The target is an acyl-CoA thioesterase from a Pyrinomonadaceae bacterium, possibly a single domain of it: MIETEMNLPIRPYDVDVAGIVSNIVYVRWLEDLRMELFSTRLAPKVSGSRELMTVVARTEINYRKSLRFYDQCTGRVRVVEIGRTSLTLDASFVNLSGETVADARQINVHIDITTGRPSSLPDDLRVLFEQG

The starting design is a 79-residue minibinder: QTFEEVLEKYLEKNKDDENFTEQDKKFAKFLISKIKNLKDNGLVDEGIEVLDDWLDVFKENGLEDQIEMAEEEIEVLEQ

Predicted starting complex, target first:
């Protein structure tokens, strides 16, 4: 399974005047998780994955519970599906009590930056995914 | 219809969807801008090929609003 987790610090500028983490922060956290996943799980094992150019074609986030400034959050992300050009990620955001405060699904598409066209994912990424 | 009107229609359709993020908006703008650039340079056939490739991806992933947007971009290219 291609997956990772990380501690997600809550910063003073992440919360609104009521002390609740703003929804836009979860979008940034998804990007943080994606970069962590690529750097720790893909880069060591998949040739060229550091230069893999992707665009996010779709993000779906479900906001379940509020987080406050003094709360703790752990982010978890995994690859759940691989197409010819697309990589689907599931993410969850979990508080200290073990409750899921938000979850997300994100479709990343590998592109050729010069043409803007979808481009095939590396074969060794597919092999890595199938091993898990 | 213009590429700008296609983009505006897509964004308006999704404005009240709490799952529609800034990344989704960024993607729509990326695609519209790419296709508009191709048309402005007289590369209509290439624009259609790019959109056909993206349509395959959208259909594979069940992205119905993106399918509609791409089909409308093809109509603008063919005007």
């Amino acid at each position: 399974m291609i997956e990772t987790e990380m501690n997600l610090p809550i910063r003073p500028y992440d919360v609104d005047v009521a002390g609740i983490v703003s929804n836009i922060v979860y979008v940034r956290w998804l990007e943080d998780l994606r970069m962590e996943l690529f750097s720790t799980r893909l880069a060591p094992k998949v040739s060229g994955s550091r230069e893999l150019m992707t665009v996010v074609a779709r993000t779906e986030i479900n906001y379940r519970k509020s987080l406050r400034f003094y709360d703790q959050c752990t982010g978890r992300v995994r690859v759940v599906e691989i197409g010819r050009t697309s990589l689907t990620l599931d993410a969850s955001f979990v508080n200290l009590s073990g409750e899921t405060v938000a979850d997300a699904r994100q479709i990343n598409v590998h592109i050729d930056i010069t043409t803007g066209r979808p481009s095939s994912l590396p074969d060794d990424l597919r092999v890595l995914f199938e091993q898990g | 219809q213009t590429f700008e009107e296609v983009l505006e229609k897509y964004l308006e359709k999704n404005k009240d969807d709490e799952n529609f993020t800034e990344q989704d908006k960024k993607f729509a703008k990326f695609l519209i801008s790419k296709i508009k650039n191709l048309k402005d340079n007289g590369l209509v056939d290439e624009g259609i090929e790019v959109l056909d490739d993206w349509l395959d991806v959208f259909k594979e992933n069940g992205l119905e609003d993106q399918i509609e947007m791409a089909e409308e971009e093809i109509e603008v290219l063919e005007q």

The site on the target is mostly β-strand, taking in Val55 to Tyr63, Gln106, Ile107, Val109, Ile111 and Gly116 to Pro118. Helical residues Ile24, Val27 and Glu31 adjoin it, as do the loops at Gly83 to Thr85 and Thr114 to Thr115. The binder approaches mainly with helices 2 and 3 and the loop before helix 2. All structures and changes in binding described here come from computation, with no experimental measurement. Each variant is compared with the parent, the best design up to that point, and every mutation is in the binder.

Glu60→Arg is predicted to destabilize the complex. Glu60, in helix 3, only grazes target Gly83 and Arg84, and the arginine finds no lasting partner. Placing a positive charge near target Arg84 may be unfavorable. Farther away, binder Thr21 loses touch with target Ile61, and binder Asp24 no longer rests against target Arg58.

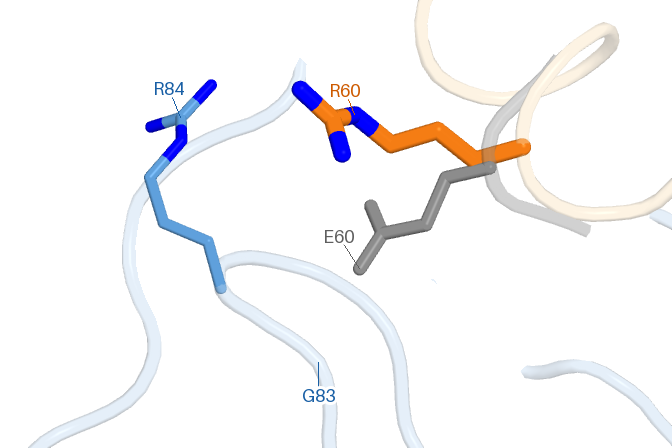
Glu60→Arg beside target Gly83 and Arg84, with the old side chain gray, the new one orange and target residues blue. Dashes in these pictures mark polar contacts in a single prediction; only those that persist from model to model count as bonds in the text.

With Phe20→Leu/Asp53→Pro, the predicted destabilization is severe, and the binder can no longer be placed reliably. Loop residue Phe20 makes only marginal contact with target Arg58, whereas Asp53 forms a salt bridge with target Arg117 and lies against Pro118. Proline removes that charge and probably distorts helix 3, though the effects of the two mutations cannot be separated.

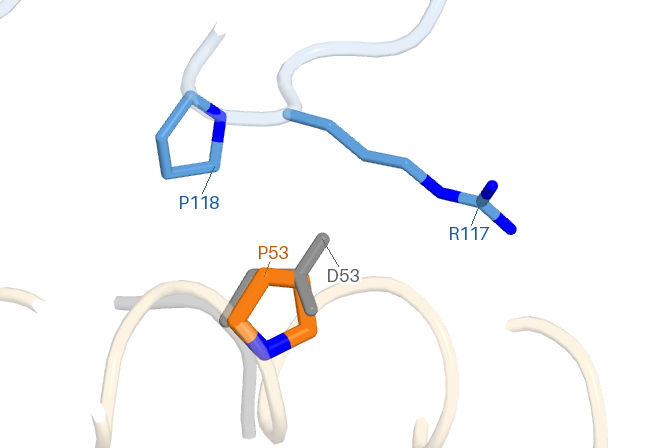
Asp53→Pro with target Arg117 and Pro118.

Phe30→Val is predicted to destabilize the complex greatly. Phe30, in helix 2, just brushes target Ile111 and Gly116, and valine makes no steady contact. The binder shifts, losing the salt bridge from its Asp17 to target Arg58 and the contacts of its Thr21 with target Thr59 and Ile61. So large an effect from so light a contact suggests that the ring supports the binder's own shape.

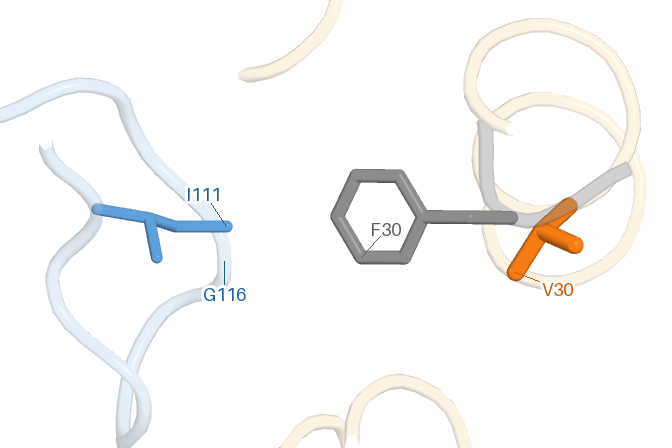
Phe30→Val near target Ile111 and Gly116.

One turn earlier in the helix, Phe27→Val is predicted to destabilize the complex. The phenylalanine covers target Val55, Val56 and Ala57, while valine reaches the first two but not Ala57. Binder Gln23 also loses its contact with target Val27 and its hydrogen bond to Glu31. The smaller side chain seems to cover too little of this nonpolar stretch.

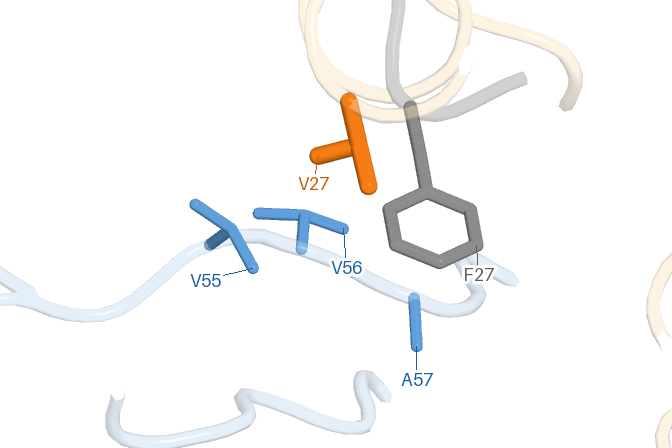
Phe27→Val against target Val55, Val56 and Ala57.

Asp24→Asn is predicted to stabilize the complex, and this variant becomes the parent. In helix 2, Asp24 forms a salt bridge with target Arg58 and a hydrogen bond to the backbone of Thr59. Asparagine keeps the hydrogen bond and still lies against Arg58, but its salt bridge goes, as does that of binder Asp17. Binder Tyr10 now hydrogen-bonds to target Arg58, and binder Asn19 engages target Ile61 and Asn62. A neutral amide, able to both donate and accept hydrogen bonds, may suit the strand's backbone better than a carboxylate.

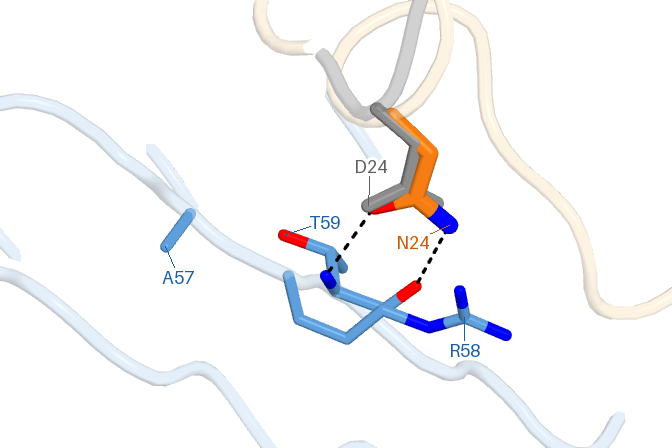
Asp24→Asn alongside target Ala57, Arg58 and Thr59.

Glu22→Asp leaves the predicted stability essentially unchanged, so the parent stays. Glu22, at the start of helix 2, leans on target Ile24, and the shorter aspartate loses that contact, which appears to contribute little.

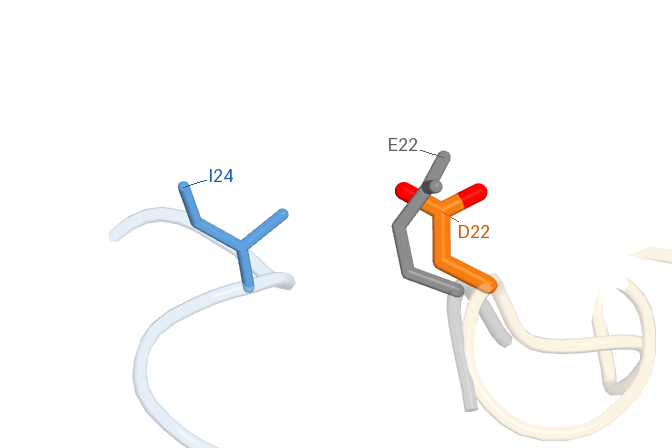
Glu22→Asp near target Ile24.

For Gln23→Met, the prediction is neutral, and glutamine is retained. Gln23 sits against target Val27 and Val56 and hydrogen-bonds to Glu31, Thr59 and Gln106. Methionine, similar in length but nonpolar, keeps only the valine contacts. Either the hydrogen bonds add little net benefit, or better burial against the valines offsets their loss.

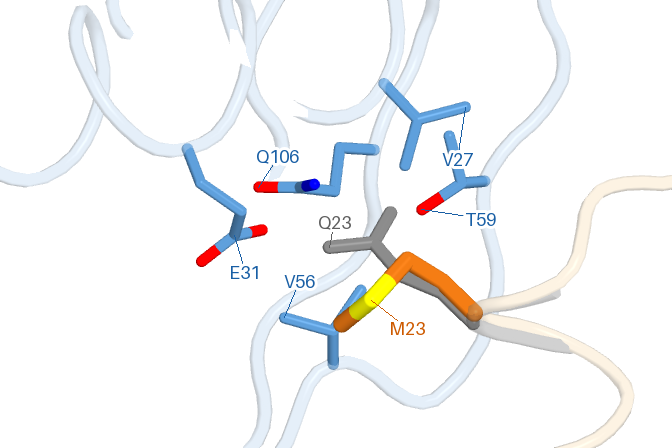
Gln23→Met among target Val27, Glu31, Val56, Thr59 and Gln106.

Trp54→Phe is predicted to destabilize the complex sharply. From helix 3, tryptophan fills the hydrophobic patch formed by target Val55, Val109, Ile111 and Pro118, and hydrogen-bonds to the backbone of Gly116. Phenylalanine falls short of Ile111 and lacks the ring NH needed for that bond. Aromatic character alone appears insufficient here, with the indole's size and its donor both likely to matter.

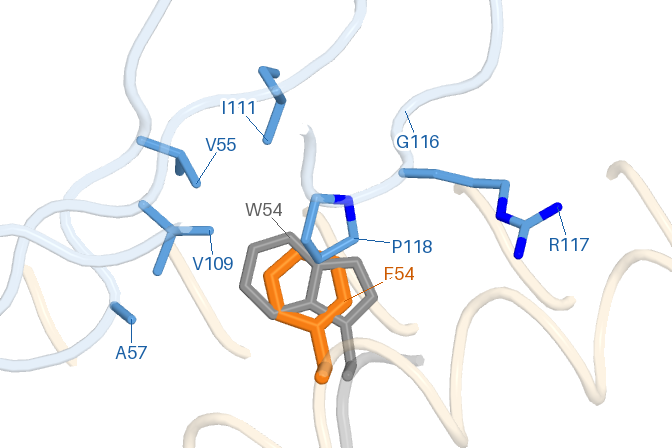
Trp54→Phe with target Val55, Ala57, Val109, Ile111 and Gly116 to Pro118.

The pair Asp53→Tyr/Trp54→Val brings a large predicted destabilization and leaves the binding geometry uncertain. Tyrosine cannot reproduce the salt bridge to target Arg117, and valine offers neither the indole's bulk nor its hydrogen bond to target Gly116. Losing tryptophan could be enough, given the phenylalanine result, but the tyrosine may contribute too.

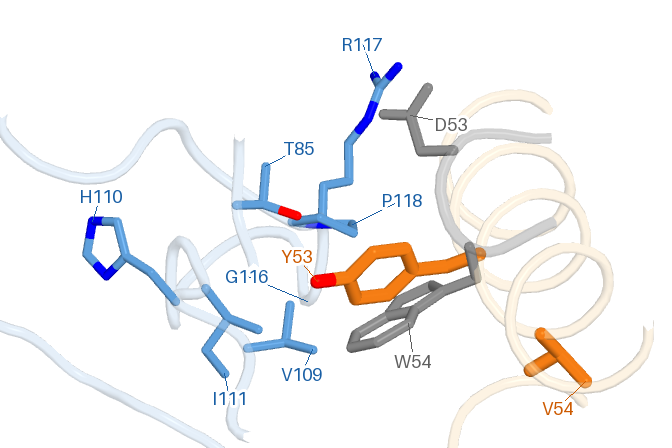
Asp53→Tyr/Trp54→Val laid onto the parent's pose, with target Thr85, Val109 to Ile111 and Gly116 to Pro118.

Asn24→Thr/Gln66→Ala is predicted to destabilize the complex. Both parent amides hydrogen-bond to the target's backbone, Asn24 at Thr59 and Gln66, from helix 4, at Ala57. Threonine merely skims target Val56 to Arg58, and alanine has no steady contact. The bond from binder Tyr10 to target Arg58 also disappears. A looser hold on the strand is a plausible cause, although neither mutation can be singled out.

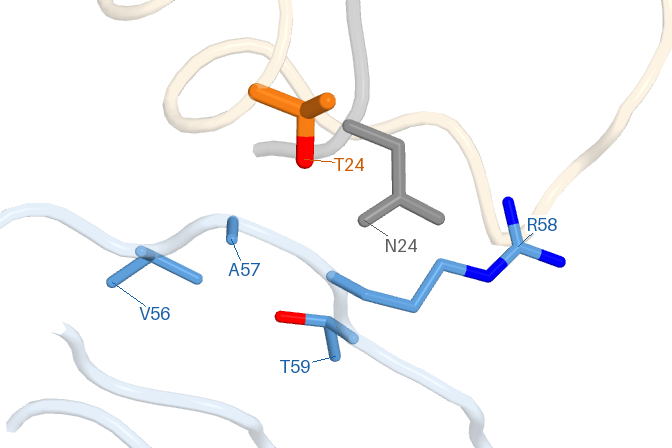
Asn24→Thr beside target Val56 to Thr59.

A strong destabilization is predicted for Asn24→Tyr. The tyrosine gives up both the hydrogen bond to target Thr59 and the contact with Arg58, and settles against nothing else on the target. Binder Tyr10 and Asn19 lose their hydrogen bonds to target Arg58 and Asn62, respectively. The ring is probably too bulky for a position so close to the strand.

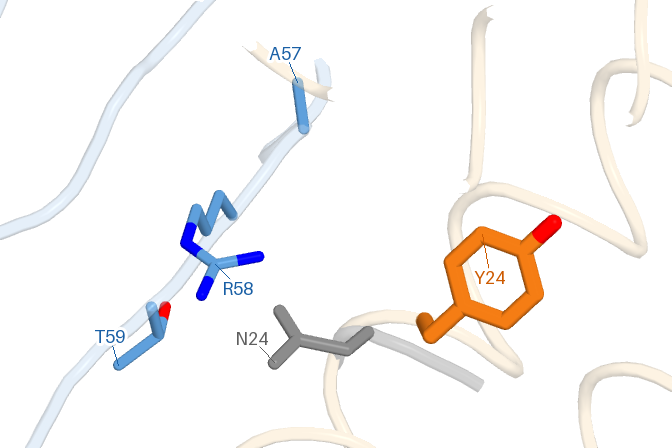
Asn24→Tyr next to target Ala57, Arg58 and Thr59.

Gln23→Tyr/Phe30→Leu is predicted to destabilize the complex substantially. Tyr23 loses the glutamine's hydrogen bonds and its contact with target Val27, keeping only a faint touch on Val56. Leu30 makes no lasting contact with target Ile111 or Gly116. Since methionine does without the same hydrogen bonds, poor fit of the tyrosine, loss of the Phe30 ring, or both are likelier explanations.

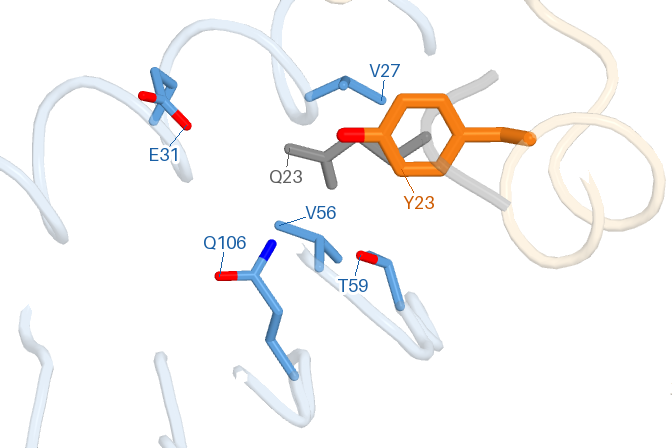
Gln23→Tyr with target Val27, Glu31, Val56, Thr59 and Gln106.

In the prediction, Asn24→Ser/Asp53→Ser destabilizes the complex. Ser24 hovers near target Val56 and Ala57 without the hydrogen bond to Thr59, while Ser53 stays against target Pro118 but cannot form a salt bridge with Arg117. Either loss could be responsible. Like threonine, serine at position 24 seems too short to stand in for the amide.

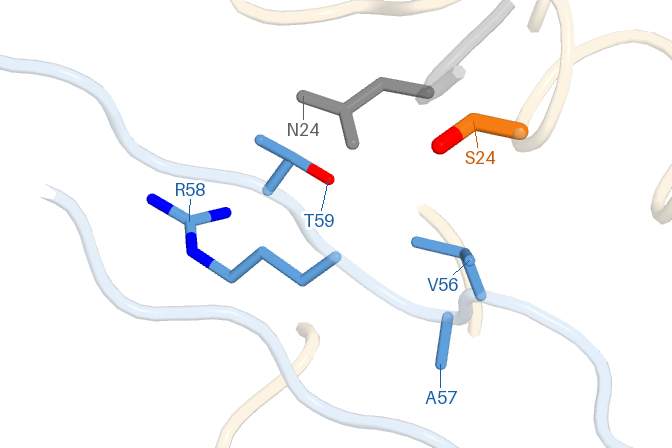
Asn24→Ser beside target Val56 to Thr59.

Asn19→Phe/Val57→Ala is predicted to destabilize the complex heavily. In the loop, Phe19 rests on target Ile61 and Asn62 but cannot keep the asparagine's hydrogen bond to Asn62. In helix 3, shortening Val57 leaves only a slight touch on target Pro118, which the valine sits against, and on Thr85. New hydrogen bonds from binder Glu60 and Asn61 to target Arg84 and Ser86, respectively, do not compensate. Which mutation costs more is unresolved.

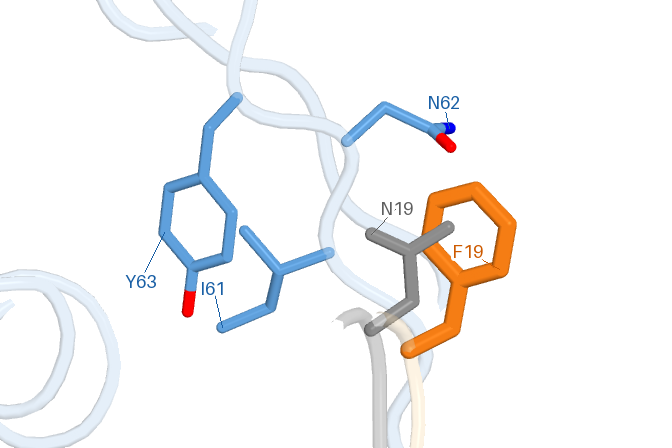
Asn19→Phe with target Ile61, Asn62 and Tyr63.

Predicted stability rises with Asn19→Lys/Glu72→Met, and both mutations pass into the new parent. Lys19 gives up the hydrogen bond to target Asn62 but lies along Glu60, Ile61 and Asn62, and its backbone hydrogen-bonds to that of Ile61. Position 72, in helix 4, has no steady target contact as either residue. The loop's closer pairing with the strand is the visible explanation, but Met72 could act through the binder's fold, and neither is tested alone.

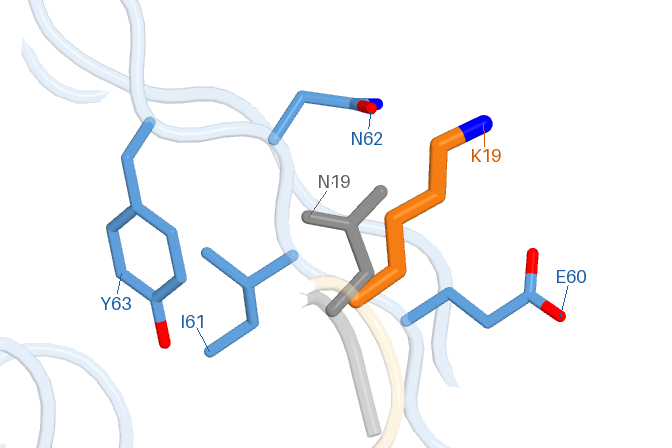
Asn19→Lys along target Glu60 to Tyr63.

Glu49→Arg/Asp53→Tyr is predicted to destabilize the complex drastically, with no dependable binding arrangement emerging. In the parent, both of these helix 3 carboxylates form salt bridges with target Arg117. The variant removes them and puts a positive charge in place of one, so lost attraction and added repulsion probably combine.

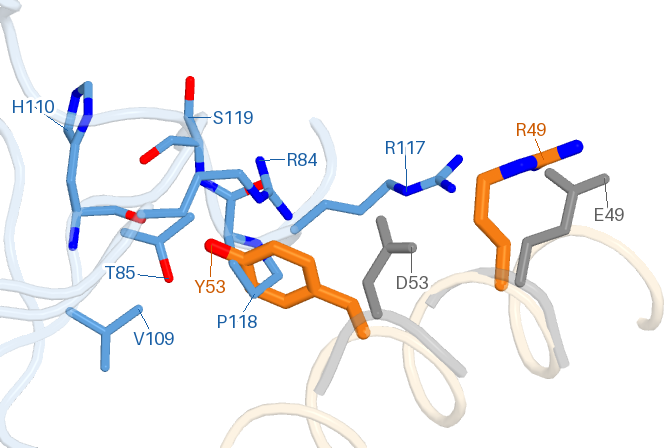
Glu49→Arg/Asp53→Tyr laid onto the parent's pose, with target Arg84, Thr85, Val109, His110 and Arg117 to Ser119.

Asn14→Glu is predicted to destabilize the complex. Asn14, in helix 1, scarcely reaches target Arg58, whereas glutamate forms a salt bridge with it, as does binder Asp17. Binder Lys19 loses contact with target Asn62. The contacts do not clearly explain the result, but, as at position 24, more salt bridges to Arg58 do not improve the prediction.

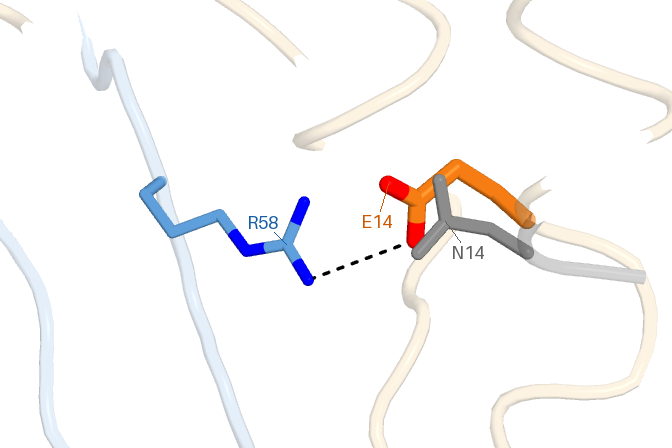
Asn14→Glu with target Arg58.

No appreciable change in stability is predicted for Lys34→Leu/Gln66→Glu, and the parent is kept. Position 34, in helix 2, trades contact with target Thr115 for contact with Gly116. Position 66 swaps its hydrogen bond to the backbone of target Ala57 for a salt bridge with Arg58. Both exchanges may be neutral, or they may cancel.

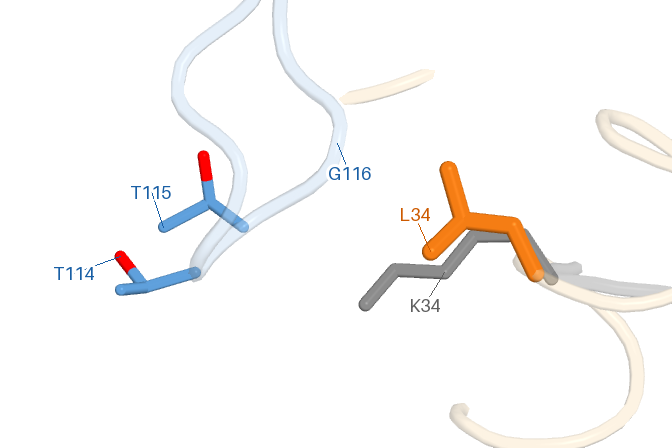
Lys34→Leu near target Thr114, Thr115 and Gly116.

The best design overall carries Asn19→Lys/Asp24→Asn/Glu72→Met. Its interface is modelled with confidence, and it is predicted to form a far more stable complex than the starting design: QTFEEVLEKYLEKNKDDEKFTEQNKKFAKFLISKIKNLKDNGLVDEGIEVLDDWLDVFKENGLEDQIEMAEMEIEVLEQ

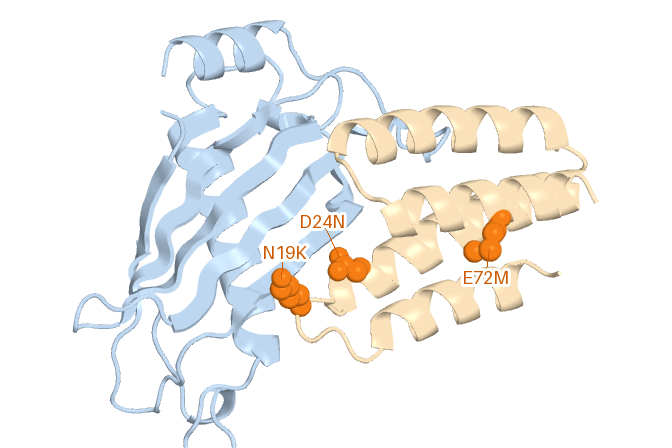
The final complex, with the target pale blue, the binder pale orange and side chains that differ from the start as orange spheres.

For this target, the predictions favor a binder with large aromatic residues at the hydrophobic center of the site. Trp54 fills the patch at target Val55, Val109, Ile111 and Pro118 while bonding to the Gly116 backbone, and Phe27 covers target Val55 to Ala57. Phe30 is worth keeping despite its slight contact. Smaller side chains fare worse at all three positions.

Along the target strand from Thr59 to Asn62, the predictions favor hydrogen bonds to the backbone, made by a compact neutral amide at binder position 24 and, in the Met72 background, by the main chain of Lys19. Binder position 23 accepts glutamine or methionine, and position 22 either acidic residue. Glu49 and Asp53 are best left acidic opposite target Arg117, although the evidence comes only from paired mutations. The predictions argue against a bulky ring at position 24, proline within helix 3, arginine at position 60, and adding acidic residues simply to pair with target Arg58.